# Shaping a nanobody against an archaeal MobA-like protein

The starting design is a 123-residue nanobody with no reliably predicted position on its target, a MobA-like NTP transferase domain-containing protein from Archaea. All structures and binding outcomes here are computed, not measured.

Target: MVGLVVLAGGQSRRMGQDKARMAGGIRRILTEAKAAGLTPRVVLAGPQPRGEEFEREGWTADADVVLNDPAHATCLHDVLVHVFNGDLPSVVLTPCDAVSIDREGFAELAAMPEGVPLDSSGRRQVLFSHIPEGWVAVPDAERRVEALFDELEDRPLESAADHLATANTPEELDAVRSRQQRGIERDGS

Starting design: QLQLVETGGGLVKPGGSLRLSCVVSGFTLGNDFLAWVRQAPGKELEWVSTILDSFGLKYYEDSVRGRFTISTDNAKNTLYLQMSSLKPEDTAVYYCARQGGKSIFGSAGLGPWGQGTQVTVSS

A model of the two together, with the target as the first chain:
């Protein structure tokens, strides 16, 4: 079985514009991953008490585990090094601002060989990686997130390649949805 | 009735190793979060490590990562903490507990726990 790890450690100072709570937020992502059969589903919630807030507010109903950051983590690099210590099953990563991915996209990511997916423009999308069982995230001296994934192979995607869009604000979300709606109308003719 | 019995503590020099055991009775291991916490003299309880064995998930406080290993043996209904490269700062009473809720690293909802086992790291 392949699990899910959702990266939801956003900036607490933007709670009203919190991307983890936007466009259905992490609840939508968890529901779609569950429908794709990904288990366990883990949320990396950011600093305390953000994990407890998500549980109280009902965002994590379809999660199995909610993790707050370790006390000394200062960036996502530190969190990933802490979490990926050799004892985790195979998982698919996803950022919490992944507004387009759905259950079919998660199923494709879980079915691809372990590695880093390429989006439709051919760019590495390290935060959507299919992580091997027992992976150890080797620390980078400059604490660069992308460097953690240098050892993983690039993997082309089929239909999911177009579903790796992210959005950080309501305005960006509207732009993504408008482009998708116009594409559907042209294809449906 | 739920019981948790910690053993394996002792006096050890810096750099040494110990293996703590927590024998559980009154429930079956597997689907519960199990945790180690510690309390140094005059300090509050500090979370050390958590395991959710059914999913193979293990989590550590940063100061112990790479030195401590949490594990279970479900046949013996026992939780372990293998400690190596011990430092004077690791001196504390160590407790095992069932972790409440899904939120790891939170201190609320821990317990009950046993009497604990003393670990003393001294030169």
């Amino acid at each position: 079985m392949v699990g899910l790890v959702v990266l939801a450690g956003g900036q607490s100072r933007r709670m009203g514009q919190d991307k983890a709570r936007m466009a259905g937020g992490i609840r939508r992502i968890l529901t779609e991953a569950k429908a794709a059969g990904l288990t366990p589903r883990v949320v990396l919630a950011g600093p305390q008490p953000r994990g407890e807030e998500f549980e109280r507010e009902g965002w994590t109903a379809d999660a199995d585990v909610v993790l707050n950051d370790p006390a000394h983590a200062t960036c996502l690099h530190d969190v990933l090094v802490h979490v990926f210590n050799g004892d985790l099953p195979s998982v698919v990563l996803t950022p919490c601002d992944a507004v387009s991915i759905d259950r079919e996209g998660f199923a494709e990511l879980a079915a691809m060989p372990e590695g880093v997916p390429l989006d439709s423009s051919g760019r590495r999308q390290v935060l959507f990686s299919h992580i091997p069982e027992g992976w150890v995230a080797v620390p980078d001296a400059e604490r660069r997130v992308e460097a953690l994934f240098d050892e993983l192979e690039d993997r082309p995607l089929e239909s999911a390649a177009d579903h790796l869009a992210t959005a950080n604000t309501p305005e960006e979300l509207d732009a993504v949805r408008s482009r998708q709606q116009r594409g559907i109308e042209r294809d449906g003719s | 009735q739920l019981q948790l019995v910690e053993t394996g503590g002792g006096l050890v020099k810096p750099g040494g190793s110990l293996r703590l055991s927590c024998v559980v009775s009154g429930f079956t291991l597997g689907n519960d979060f199990l945790a180690w916490v510690r309390q140094a003299p005059g300090k509050e309880l500090e979370w050390v490590s958590t395991i959710l064995d059914s999913f193979g998930l293990k989590y550590y406080e940063d100061s112990v990562r790479g030195r401590f290993t949490i594990s279970t043996d479900n046949a013996k209904n026992t939780l372990y903490l293998q400690m190596s490269s011990l430092k004077p700062e690791d001196t504390a009473v160590y407790y095992c507990a069932r972790q409440g809720g899904k939120s790891i690293f939170g201190s609320a909802g821990l317990g009950p726990w046993g009497q604990g086992t003393q670990v003393t790291v001294s030169s």

Numbering is sequential along each chain, not by an antibody scheme. Each candidate mutates the template, the best binder so far.

## 1. Ser103Arg + Gly106Phe

Problem: Does Ser103Arg + Gly106Phe, in CDR3, help, hurt or do neither?

Solution: The predicted effect is about neutral, and the template stays. The larger side chains bring no dependable pose, leaving no contacts to interpret.

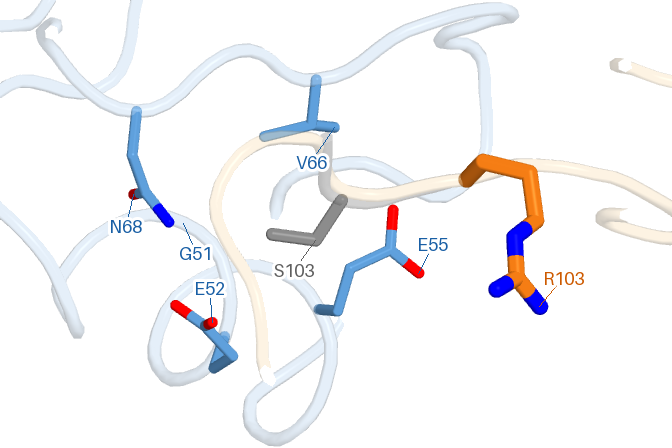
Ser103Arg near target Gly51, Glu52 and Glu55, with the old side chain gray, the new orange and target residues blue. These views use one predicted model apiece and draw its polar contacts as dashes; the text follows the consensus of the predictions, so the two can differ.

## 2. Phe55Trp + Lys102Met

Problem: Would Phe55Trp + Lys102Met, in CDR2 and CDR3, make binding worse or better?

Solution: Worse, by prediction, so the template stays. An aromatic side chain grows and a positive charge disappears, but without a settled pose the cause is unclear.

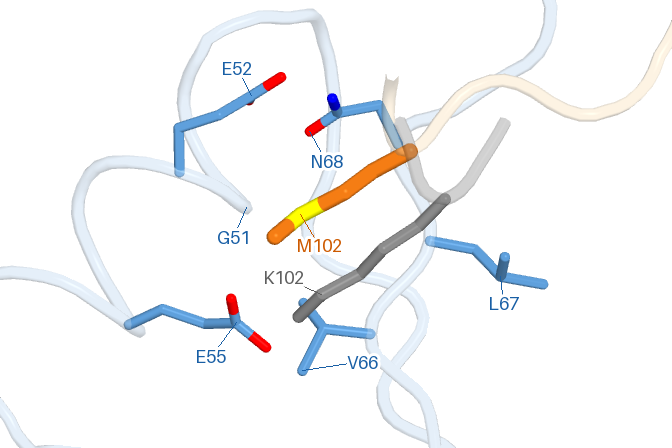
Lys102Met near target Glu52, Glu55 and Val66, with the old binder laid onto the new pose.

## 3. Phe105Gly + Gly106Asp

Problem: How would you characterise Phe105Gly + Gly106Asp, in CDR3?

Solution: Favourable: predicted binding improves, and this becomes the template. A defined pose emerges, with the Gly105 backbone hydrogen-bonding to target Gln48 and Asp106 resting against target Gln48 and Glu52, despite the latter's like charge. Glycine's flexibility may let the loop settle, though either mutation could be responsible.

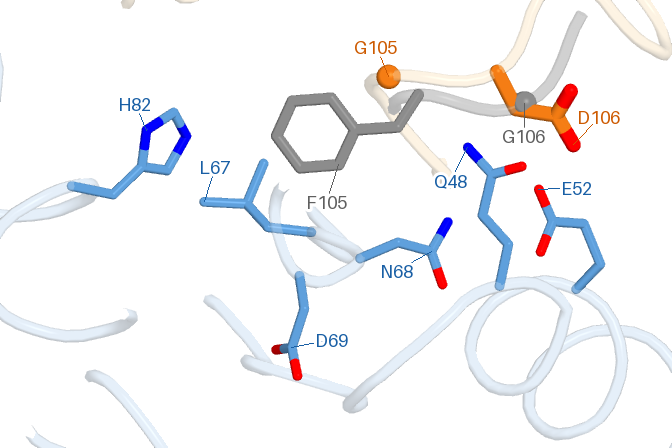
Phe105Gly + Gly106Asp near target Gln48, Glu52 and Asn68.

## 4. Leu57Glu + Lys102Tyr

Problem: With Leu57Glu + Lys102Tyr, is binding tightened or loosened?

Solution: Greatly loosened in the model, so neither is kept. In the template, CDR2's Leu57 touches target Pro89, while Lys102 hydrogen-bonds to the backbone of target Thr60, Ala61 and Ala63. The candidate loses its reliable pose, plausibly because glutamate suits a nonpolar patch poorly and tyrosine cannot reproduce lysine's multiple bonds.

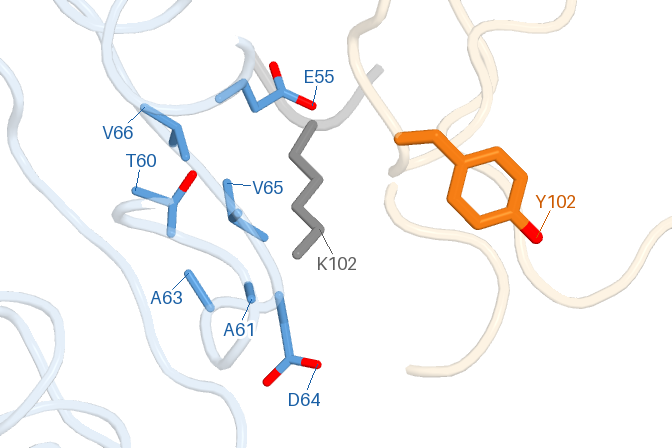
Lys102Tyr laid onto the earlier pose, near target Thr60, Ala61 and Ala63.

## 5. Leu57Ile + Tyr59Ala

Problem: What is the binding consequence of Leu57Ile + Tyr59Ala, in CDR2?

Solution: Reduced predicted binding; the template stays. Residue 57 shifts from target Pro89 to Pro40 and Val65. Tyr59 covers target Val65 and Leu67, whereas alanine makes no lasting contact, and binder Ser103 also loses its bond to target Gly51. Uncovering the hydrophobic strand is a likely cost.

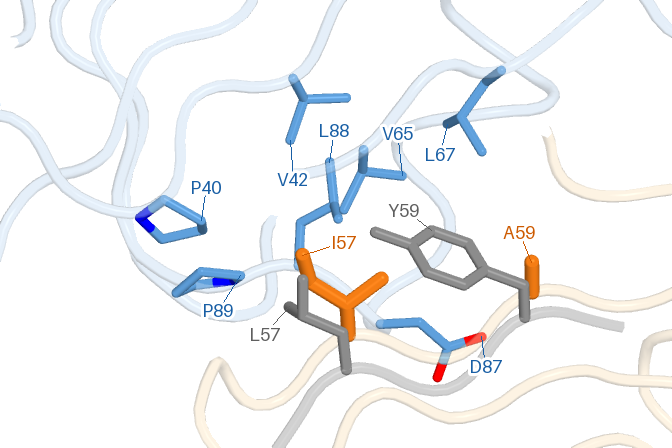
Leu57Ile + Tyr59Ala near target Pro40, Val65, Leu67 and Pro89.

## 6. Phe55Leu + Ser103Thr

Problem: Can Phe55Leu + Ser103Thr out-bind the template?

Solution: Yes, it is predicted to, and both carry forward. Leu55 retains phenylalanine's contacts with target Pro40 and Asp64. Thr103 keeps serine's hydrogen bonds to target Glu55 and adds packing against Gly51 and Val66, although binder Gly105 loses its bond to target Gln48. Threonine's extra methyl may fill space between helix and strand, but its contribution is not isolated.

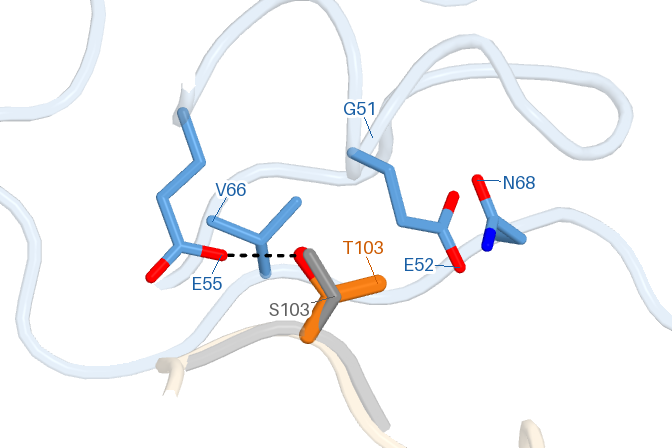
Ser103Thr near target Gly51, Glu52, Glu55 and Val66.

## 7. Leu55Ile + Ile104Leu

Problem: How does Leu55Ile + Ile104Leu rate: helpful, harmful or neutral?

Solution: Harmful to predicted binding; the template stays. Residue 55 still meets target Pro40 and Asp64, and CDR3's residue 104 still lies against target Val65 and Leu67, pairing backbones with Val66. However, binder Leu57 and Tyr59 lose contact with target Pro40 and Val65, respectively. Altered branching may displace these neighbours.

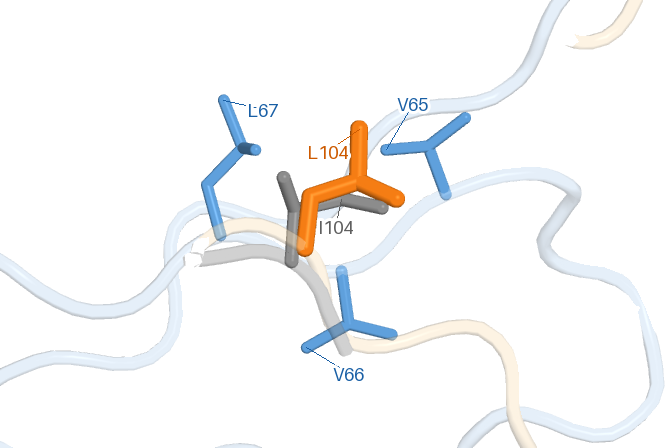
Ile104Leu beside target Val65, Val66 and Leu67.

## 8. Leu57Val + Ile104Phe

Problem: Hypothetically, would Leu57Val + Ile104Phe bind worse or better?

Solution: Far worse, as modelled, and neither is kept. Val57 retains target Pro40 and adds Val65, while Phe104 preserves isoleucine's strand contacts. The contacts do not explain the drop, though a ring may fit poorly at 104.

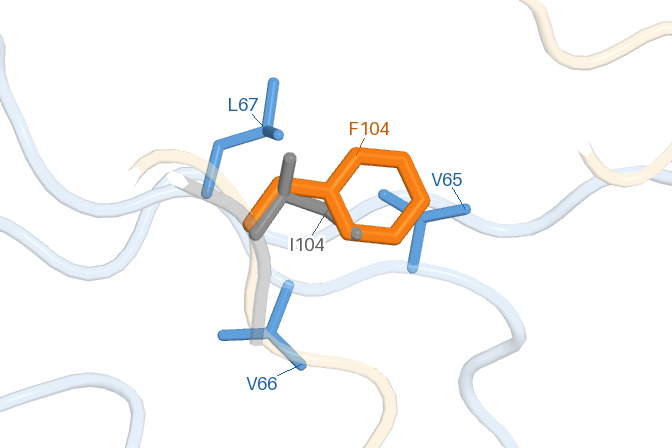
Ile104Phe beside target Val65, Val66 and Leu67.

## 9. Leu34Met + Gly111Asp

Problem: What effect does Leu34Met + Gly111Asp, in CDR1 and CDR3, have?

Solution: A favourable one: computed binding improves, giving a new template. Neither position steadily touches the target before or after, so the benefit may be indirect, perhaps through loop shape.

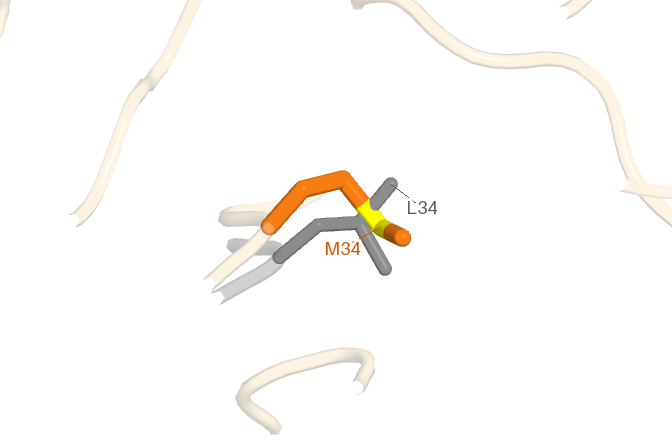
Leu34Met, with no target residue close enough to draw.

## 10. Leu52Ile + Ser107Ile

Problem: Does Leu52Ile + Ser107Ile, in CDR2 and CDR3, tighten or loosen binding?

Solution: It tightens it, by the look of the prediction, and both join the template. Old and new residues alike lack persistent target contacts, leaving the gain unexplained.

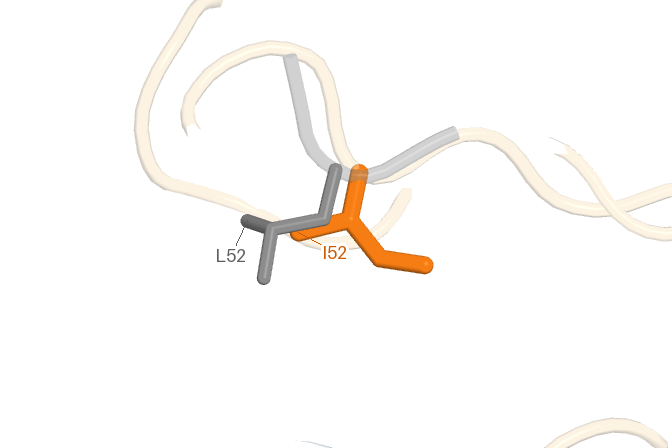
Leu52Ile, with no target residue near enough to show.

## 11. Ile104Met + Gly105Asp

Problem: How would you summarise binding after Ile104Met + Gly105Asp?

Solution: Sharply reduced in the prediction; the template stays. Met104 keeps the strand contacts. Where Gly105 only grazes target Gln48, Asp105 hydrogen-bonds to Gln48 and Asn68, but also approaches negatively charged Glu52. Binder Asp62 loses its bond to target His72. Repulsion, lost glycine flexibility or methionine's different shape could outweigh the new bonds.

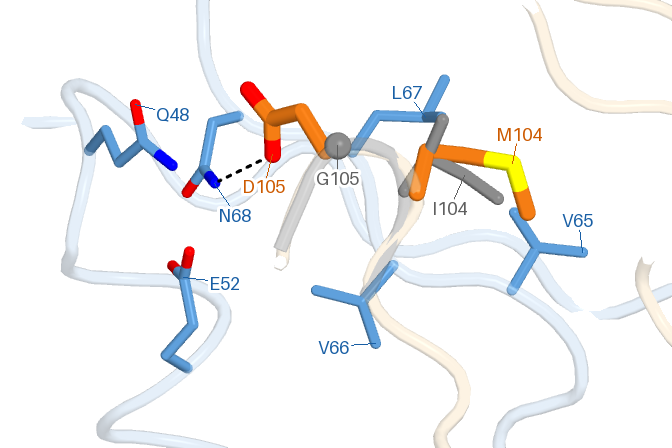
Ile104Met + Gly105Asp near target Gln48, Glu52, Leu67 and Asn68.

## 12. Phe33Met + Leu57Ile

Problem: Can Phe33Met + Leu57Ile out-bind the template?

Solution: No, the prediction is roughly a tie, and the template stays. In CDR1, Phe33 brushes target Asp64 and Val65, and methionine only Asp64. Residue 57 still meets target Pro40. Binder Tyr59 trades contact with target Val65 for a hydrogen bond to His82, possibly an even exchange.

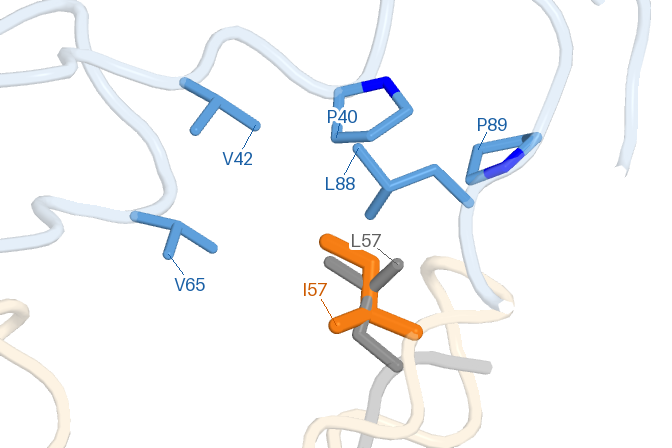
Leu57Ile near target Pro40, Val65 and Pro89.

## 13. Lys102Val + Asp106Arg

Problem: Does Lys102Val + Asp106Arg help, hurt or make no difference?

Solution: It hurts predicted binding, and neither is kept. Arg106 removes the like-charge pairing with target Glu52 and forms a salt bridge to Glu55. Val102 keeps its own backbone bonds but loses lysine's bonds to target Thr60, Ala61 and Ala63, which may matter more. Binder framework residues Asp62 and Arg65 also lose a bond to target His82 and packing against Asn85, respectively.

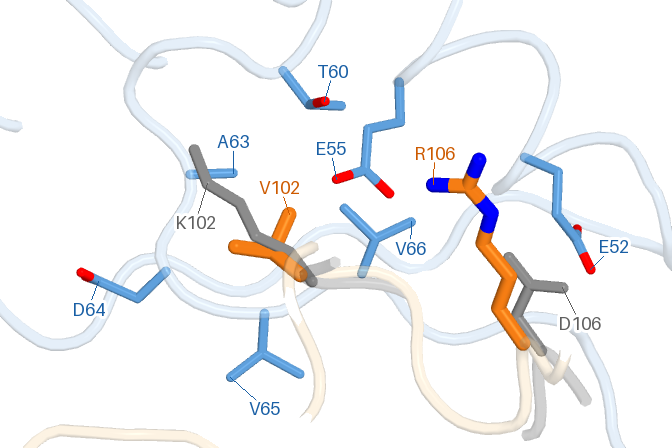
Lys102Val + Asp106Arg near target Glu52, Glu55, Thr60 and Ala63.

## 14. Lys102Trp + Asp106Arg

Problem: Would Lys102Trp + Asp106Arg make a worse binder or a better one?

Solution: A much worse one, by prediction; the template stays. Lysine's bond network and aspartate's contact with target Glu52 give way to no trustworthy pose. Only residue 102 differs from the previous candidate, suggesting that tryptophan is too bulky here.

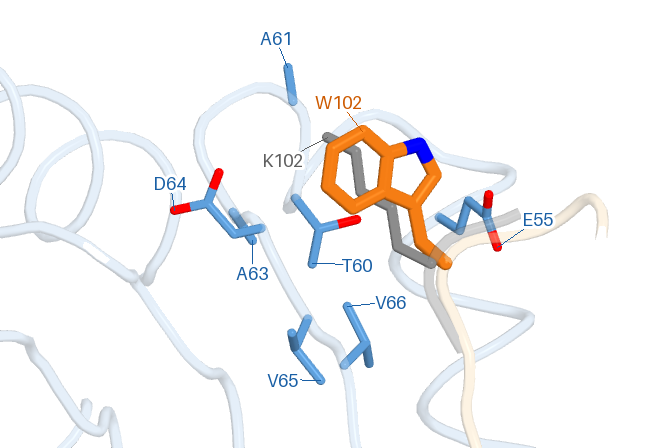
Lys102Trp near target Glu55, Thr60, Ala61 and Ala63.

## 15. Thr103Ile + Asp106Ser

Problem: How would you characterise Thr103Ile + Asp106Ser?

Solution: Unfavourable: modelled binding suffers, and the template stays. Ile103 keeps threonine's packing but loses its hydrogen bonds to target Gly51 and Glu55, and Ser106 only skims target Glu52, where aspartate rests against it. Binder Lys102 swaps its backbone bond to target Glu55 for a salt bridge and gains packing against Val66. Losing threonine's hydroxyl plausibly outweighs those gains.

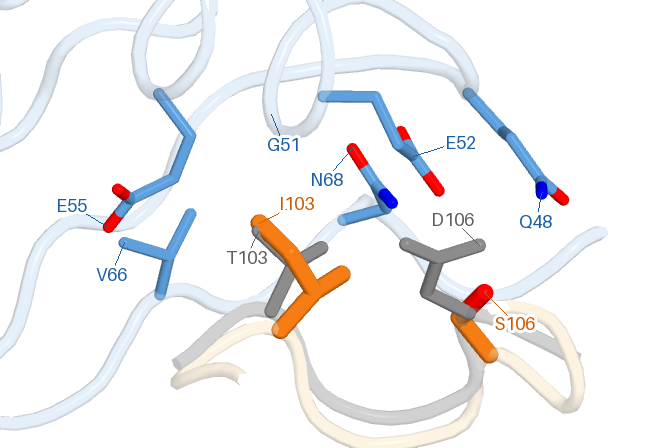
Thr103Ile + Asp106Ser near target Gly51, Glu52 and Glu55.

## What this target wants

The best design is candidate 10, predicted to bind far better than the start and to hold a well-defined pose. It carries Leu34Met + Leu52Ile + Phe55Leu + Ser103Thr + Phe105Gly + Gly106Asp + Ser107Ile + Gly111Asp.

Final design: QLQLVETGGGLVKPGGSLRLSCVVSGFTLGNDFMAWVRQAPGKELEWVSTIIDSLGLKYYEDSVRGRFTISTDNAKNTLYLQMSSLKPEDTAVYYCARQGGKTIGDIAGLDPWGQGTQVTVSS

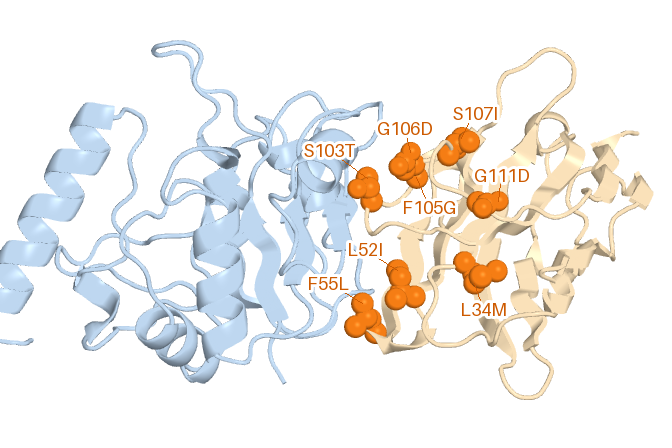
The final complex, with the target pale blue, the binder pale orange and side chains that differ from the start as orange spheres.

The predictions favour a CDR3 that pairs backbones with target Val66 through positions 102 and 104. They favour lysine at 102 to bond with the target's loop backbone, threonine at 103 to engage helix residues Gly51 and Glu55, and isoleucine at 104 against target Val65 and Leu67, followed by Gly105 and Asp106.

Around this core, binder Leu57 supplies an aliphatic contact to target Pro40, and Tyr59 an aromatic cover for target Val65 and Leu67. In the framework, Asp62 bonds to target His72 and His82, and Arg65 to target Asn85 and Asp87.

Because mutations come in pairs, individual preferences remain inferences. Still, the predictions argue against replacing Lys102 or Ile104, especially with aromatics, and against removing the ring at 59 or the hydroxyl at 103. A new salt bridge need not repay lost hydrogen bonds, and positions without direct contacts are worth exploring.